Designing a minibinder against the toxin RelE

A tryptophan on a loop is the most distinctive residue of this site on RelE, a bacterial addiction module toxin. Around it lie helices bearing both hydrophobic and charged side chains. The binder was a helical protein of 94 residues. Nothing was measured at the bench: every structure and outcome here was predicted by a model.

Target sequence: MAFILILKPGAKKELDKLEYTDRIKAQIVLEIILEDPFSGKKLTGELPNQYSMRTWPFRIVYEIRKQQLIILILRIRHRKDAYR

Starting binder: MSEERRRRLRELLRRQLESDPDLSFAELYAILLAASALEPGGELARLALERLKRKAERHGDDSWEEDMREQAREGPTDRQIEAYLRVAERRARR

Modelled complex:
Amino acid sequence: MAFILILKPGAKKELDKLEYTDRIKAQIVLEIILEDPFSGKKLTGELPNQYSMRTWPFRIVYEIRKQQLIILILRIRHRKDAYR
Amino acid sequence: MSEERRRRLRELLRRQLESDPDLSFAELYAILLAASALEPGGELARLALERLKRKAERHGDDSWEEDMREQAREGPTDRQIEAYLRVAERRARR
Repeated sequence: MAFILILKPGAKKELDKLEYTDRIKAQIVLEIILEDPFSGKKLTGELPNQYSMRTWPFRIVYEIRKQQLIILILRIRHRKDAYR
Repeated sequence: MSEERRRRLRELLRRQLESDPDLSFAELYAILLAASALEPGGELARLALERLKRKAERHGDDSWEEDMREQAREGPTDRQIEAYLRVAERRARR
């Protein structure tokens, strides 16, 4: 069984507004997440099953819905737009 | 990841960079991620970055050096390195 990657509307909007080369970079990072979604850093907090993939120049936050085999992309932040 | 495996993977990435002068932006970016993970600040990462920057300048993007310096601050786990490498290898085969 393979995971399906789905972007929430906000994350899709972030992806669609990226310039050409940044969009390509983001797509590669999404492929990395799909390749091994559990390789991201598991976030601690109130919401379970959330992970962060920090891969230059992005930090991508996503949720793994294991029962449904879904990776739900919650946010795509470019380092220039993040708090660092 | 064993030191022998890391050495073999660095050799694989070097061969990809040396054997194909026409690697795409996506391929070079994937190779850069893998090379940087295997040997931060190493020769392979610098070579991949130099080629990537030339393609980025053709598309008007030249904001790489500052961002790459920041990425070196937090190294990837072995599991993340394996994922980077599988994506890079798949992309380089076309």

Each round mutated the working design, meaning the best so far, and was compared with it. All mutations were in the binder. Both chains had an Arg79, so it matters which is meant.

Round 1. The mutation p.Arg79Trp replaced a helix 5 arginine that lay against the target's Asp36, Phe38 and Ser39 and formed a salt bridge with Asp36. It was predicted to impair binding severely and was dropped. The model could not place the variant reliably, leaving no contacts to interpret. Tryptophan is bulky and uncharged, so it probably made a poor partner for the aspartate.

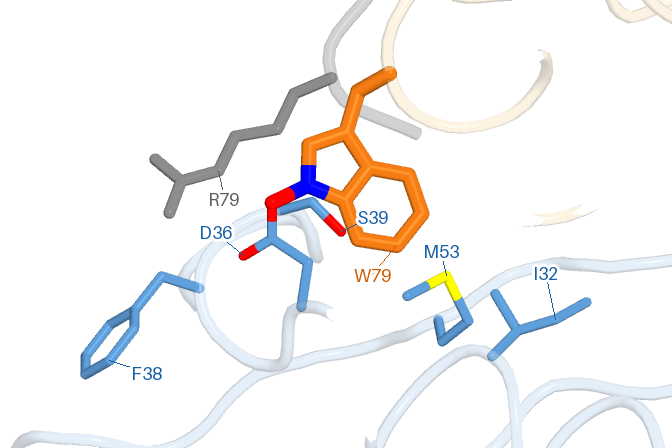
The binder's p.Arg79Trp is shown near target Asp36, Phe38 and Ser39, with the old side chain gray, the new one orange and target residues blue. Only one of the repeated predictions is pictured each time, with dashes for its possible hydrogen bonds; the description keeps to bonds found in a majority of the models.

Round 2. In p.Asp61Gln + p.Arg73Gln, the loop aspartate had hydrogen-bonded to target Thr21 and paired with Lys25, while sitting near the like-charged Asp22. Arg73, in helix 4, had no lasting contact. The prediction was essentially unchanged, and the working design stayed. Neither glutamine engaged the target. Relief from charge repulsion may have offset the lost bonds.

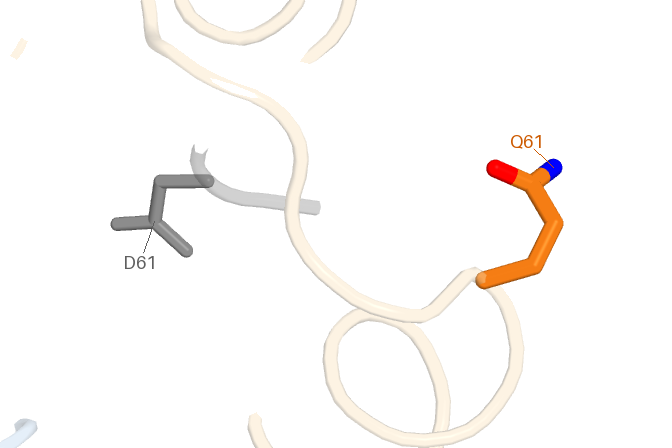
This view of p.Asp61Gln overlays the old binder on the new pose, with no target residue near enough to draw.

Round 3. Next came p.His59Ile + p.Arg79Lys. His59, in helix 3, had rested against target Tyr20 and Thr21, and the arginine had bridged to Asp36. The pair came out behind in the prediction and was discarded. Ile59 kept only Thr21, and Lys79 only Ser39. Either loss could have mattered, but a positive charge alone evidently did not preserve the salt bridge.

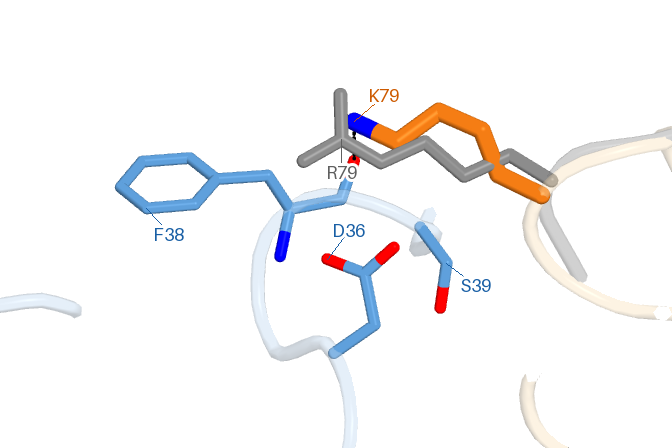
The binder's p.Arg79Lys appears with target Asp36, Phe38 and Ser39.

Round 4. With p.Arg79Tyr, a phenol replaced the side chain that had spanned target Asp36, Phe38 and Ser39. Predicted affinity decreased, so arginine stayed. Tyr79 touched only Ser39, and neighboring Gln80 lost its hydrogen bond to that serine's backbone. New contacts from binder Ala26 to target Ile28 and from Arg90 to Glu31 did not compensate. The patch seemed to prefer arginine's combination of reach, charge and hydrogen-bond donors.

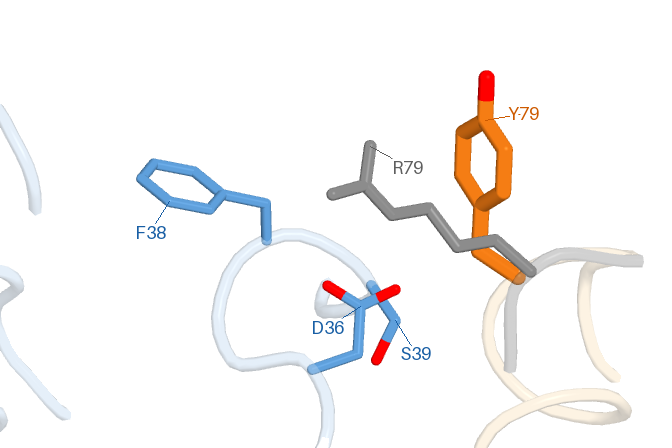
Target Asp36, Phe38 and Ser39 are drawn around p.Arg79Tyr.

Round 5. The mutation p.Ser63Gln lengthened a helix 4 residue that had hydrogen-bonded to target Lys80. By the model, the variant was about as likely to bind as before, and it was not adopted. Gln63 only grazed Lys80, while binder Ala26 met target Ile28 and Gln71 met Thr55. The original hydrogen bond probably contributed little.

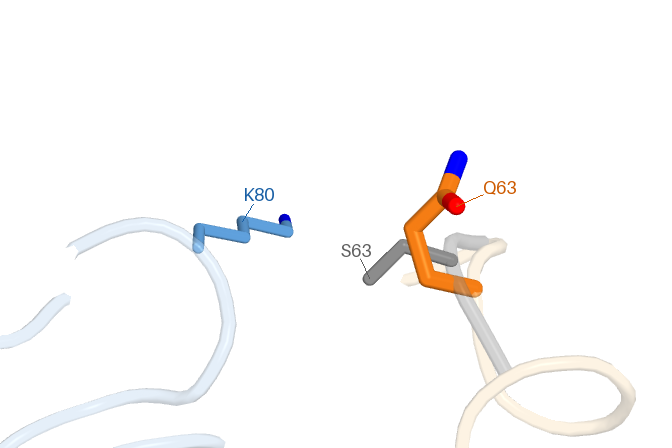
The binder's p.Ser63Gln is shown beside target Lys80.

Round 6. In helix 5, p.Gln80Tyr changed a residue that lay against target Ser39 and hydrogen-bonded to its backbone. The modelled interface deteriorated, and glutamine was retained. Tyr80 touched Ser39 and Met53 but made no such bond, and binder Val87 lost contact with target Glu35. Extra aromatic surface apparently could not replace a well-placed amide.

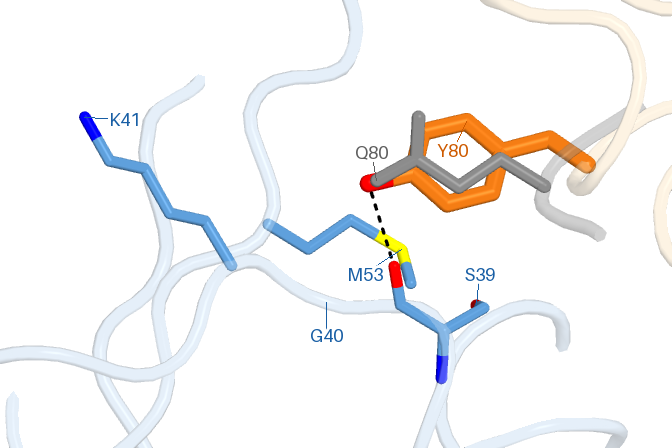
Target Ser39, Gly40, Lys41 and Met53 surround p.Gln80Tyr.

Round 7. The pair p.Tyr29Glu + p.Ala83Gly altered helices 2 and 5. Tyr29 had nestled among target Lys25, Ile28, Val29 and Trp56, hydrogen-bonding to the tryptophan's backbone, while Ala83 had touched Glu35. Predicted affinity fell sharply, and both were rejected. No trustworthy pose emerged. A charge in place of a well-packed ring was a plausible cause, though glycine could also have loosened helix 5.

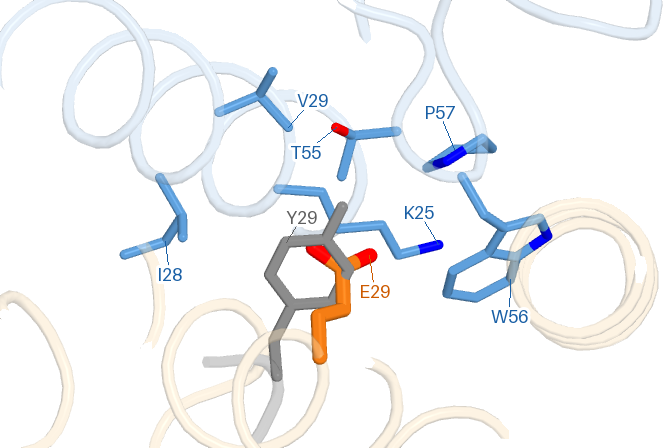
The p.Tyr29Glu variant is laid onto the earlier pose, near target Lys25, Ile28, Val29 and Trp56.

Round 8. Adjacent residues changed in p.Arg79Glu + p.Gln80Ser, the former having paired with target Asp36 and the latter with the Ser39 backbone. The variant came out far behind in the prediction and was set aside. Its position on the target was uncertain. Glutamate would be expected to repel Asp36, and serine may have been too short for the backbone bond.

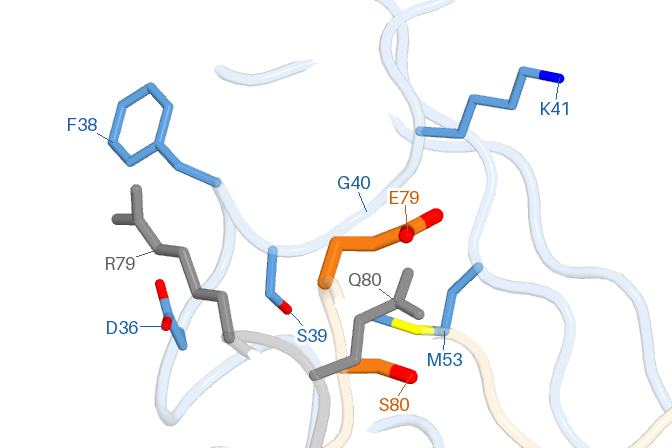
The pair p.Arg79Glu + p.Gln80Ser is shown with target residues including Asp36, Phe38 and Ser39.

Round 9. In helix 2, p.Ala30Ile enlarged a side chain that had only brushed target Ile28. This was predicted to improve binding, and the variant became the working design. Ile30 packed against both Ile28 and Ile32, and binder Ala26 also reached Ile28. The branched hydrocarbon probably filled space over a hydrophobic stretch of the target helix that alanine had left open.

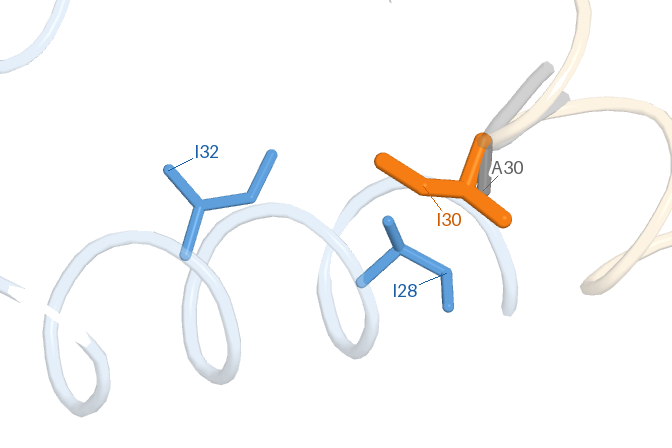
The binder's p.Ala30Ile faces target Ile28 and Ile32.

Round 10. Then came p.Gln71Pro + p.Arg79His. Gln71, in helix 4, had touched target Trp56 and hydrogen-bonded to its backbone, while the arginine held Asp36. The model rated the variant less likely to bind, so neither was kept. Pro71 lost contact with the target, and His79 retained only Ser39. Both gave up polar interactions, and proline may have strained its helix, so the cost could not be assigned to either.

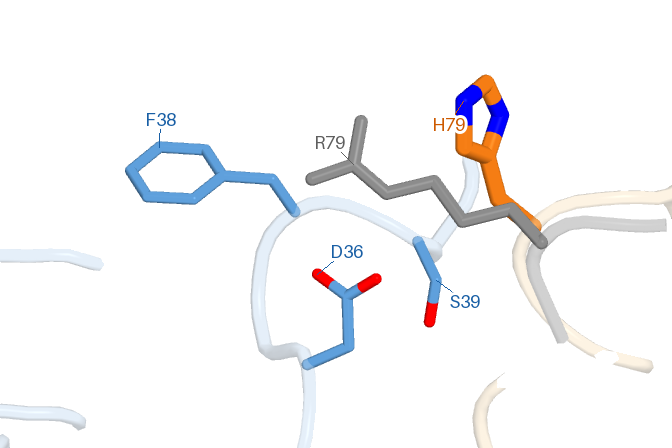
Target Asp36, Phe38 and Ser39 accompany p.His79's parent arginine and its replacement in p.Arg79His.

Round 11. The mutations p.Asp67Leu + p.Glu70Gln removed two negative charges from helix 4. In the working design, Asp67 had touched target Trp56 and formed a salt bridge with the target's Arg79, whereas Glu70 had no consistent partner. The modelled interface improved, and both were carried forward. Leu67 lay against Trp56, and Gln70 skimmed the target's Arg79. The salt bridge was gone, as were the binder's His59 contact with Tyr20 and its Asp61 pairing with Lys25. Leucine may have suited the indole ring better than aspartate, though it was never tested alone.

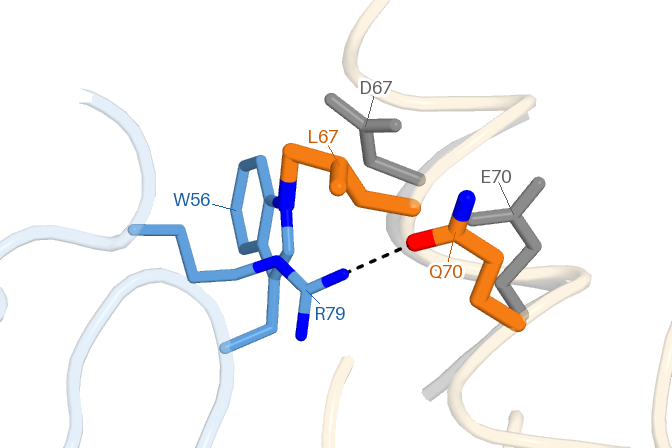
The pair p.Asp67Leu + p.Glu70Gln appears with the target's Trp56 and Arg79.

Round 12. In p.Phe25Leu + p.Met68Phe, the helix 2 phenylalanine had pressed against target Thr21, Ile24 and Lys25, and Met68, in helix 4, had no regular target contact. Predicted affinity increased, making this the working design. Leu25 lightly touched Tyr20, Thr21 and Ile24, while Phe68 stayed off the target. Binder His59 regained Tyr20, and Asp61 hydrogen-bonded to Thr21. The mutated residues' own contacts did not explain the gain, which may have reflected repacking within the binder.

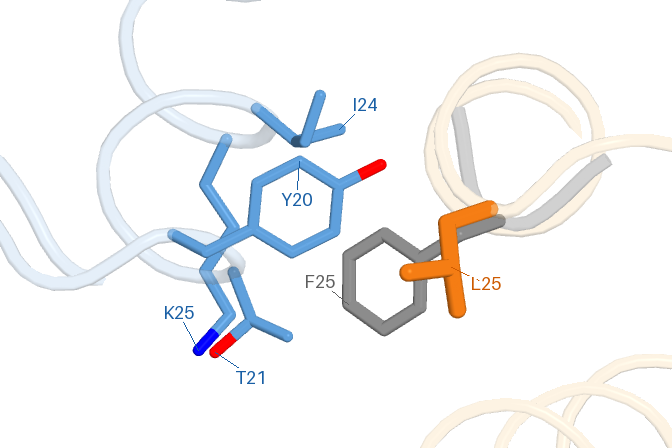
The binder's p.Phe25Leu is drawn with target Tyr20, Thr21, Ile24 and Lys25.

Round 13. The next pair was p.Glu66Thr + p.Ala83Asp. By now Glu66, in helix 4, lay against target Trp56 and hydrogen-bonded to it, and Ala83 still touched Glu35. The variant was much less likely to bind, by the model, and was abandoned. It could not be positioned with confidence. Aspartate would have brought negative charge beside Glu35 and Asp36, and threonine may have fallen short of Trp56.

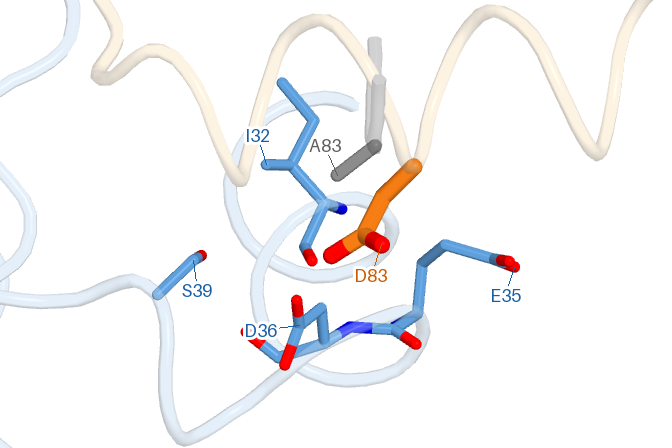
The variant carrying p.Ala83Asp is overlaid on the earlier pose, near target Ile32, Glu35, Asp36 and Ser39.

Round 14. In helix 5, p.Arg86Gly + p.Arg90Lys replaced arginines that had each formed a salt bridge with target Glu35. The modelled interface deteriorated badly, and the arginines stayed. Lys90 kept its bridge, but Gly86 hardly reached Glu35. Farther away, binder Tyr29 lost its packing against Trp56, and His59 left Thr21. Glycine, which removes the charge and destabilizes helices, was the likelier but unproven cause.

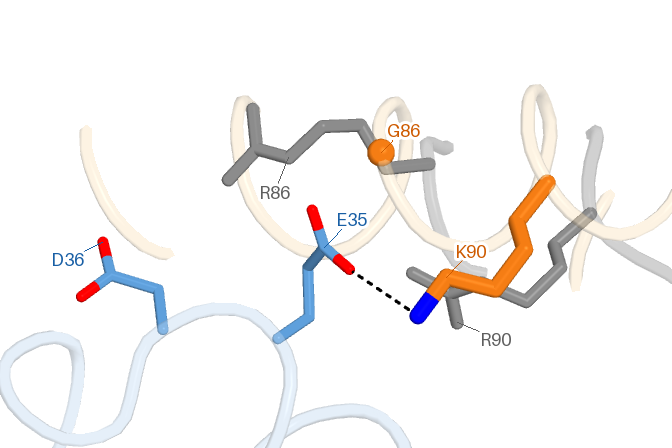
The pair p.Arg86Gly + p.Arg90Lys is shown with target Glu35 and Asp36.

Round 15. Also in helix 5 came p.Gln80Ser + p.Val87Lys. Gln80 had bonded to the target's Ser39 backbone and touched Met53, while Val87 sat among Glu31, Ile32 and Glu35. A large loss of affinity was predicted, and the working design stood. The model found no dependable arrangement. Serine probably lacked the reach, and lysine, despite the nearby acids, may have fitted poorly against Ile32.

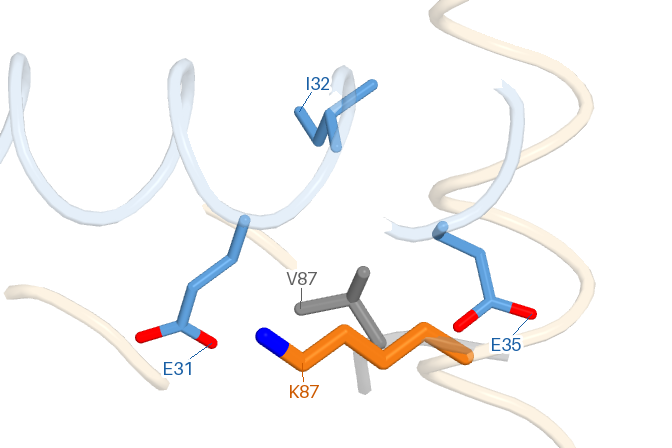
The variant carrying p.Val87Lys is laid onto the earlier pose, beside target Glu31, Ile32 and Glu35.

Round 16. The mutation p.Glu66Pro replaced the helix 4 glutamate that touched and hydrogen-bonded to target Trp56. It was predicted to impair binding greatly and was not kept. Pro66 made no lasting contact, and binder Ser63 lost its hold on Lys25 and Trp56. Added packing by Leu25 and Tyr29 did not compensate. Losing the bond to Trp56 probably hurt, as it may have with threonine, and proline could also have distorted the helix.

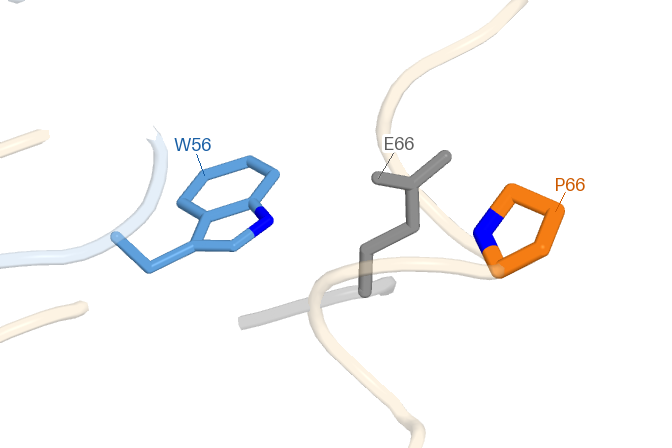
The binder's p.Glu66Pro appears next to target Trp56.

The best design was the one from round 12, carrying p.Phe25Leu + p.Ala30Ile + p.Asp67Leu + p.Met68Phe + p.Glu70Gln. It came out far ahead of the starting binder in the prediction, with a confidently modelled interface.

Final binder: MSEERRRRLRELLRRQLESDPDLSLAELYIILLAASALEPGGELARLALERLKRKAERHGDDSWEELFRQQAREGPTDRQIEAYLRVAERRARR

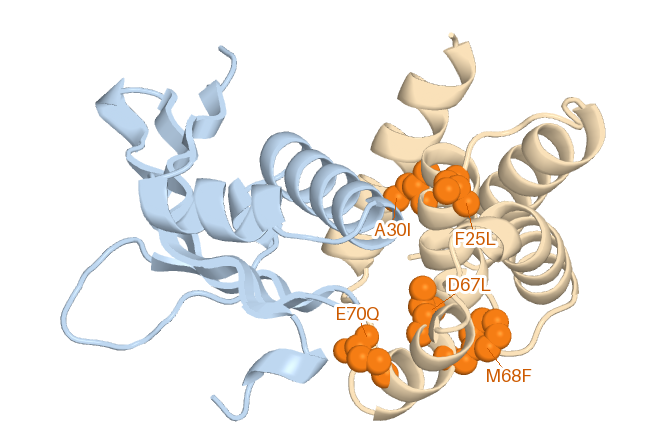
The whole final complex shows the target in pale blue, the binder in pale orange and the side chains changed from the start as orange spheres.

The predictions favored a binder that surrounded target Trp56 with both packing and hydrogen bonds, supplied here by Tyr29, Trp64, Glu66 and Leu67. Over target Ile28 and Ile32 they favored hydrophobic side chains, most clearly isoleucine at binder position 30, with Val87 nearby.

Along the target's acidic edge, they favored arginines on helix 5: Arg79 for Asp36, Arg86 and Arg90 for Glu35, and Arg91 for Glu31, though the last was never varied. They also favored glutamine at binder position 80 for the Ser39 backbone. The polar contacts of binder positions 61 and 63 seemed more negotiable.

The model disfavored aromatic replacements at binder positions 79 and 80, and proline at 66. Evidence from paired mutations, which was less certain, also argued against acids facing the acidic edge, charges at the packed positions 29 and 87, and glycine in helix 5.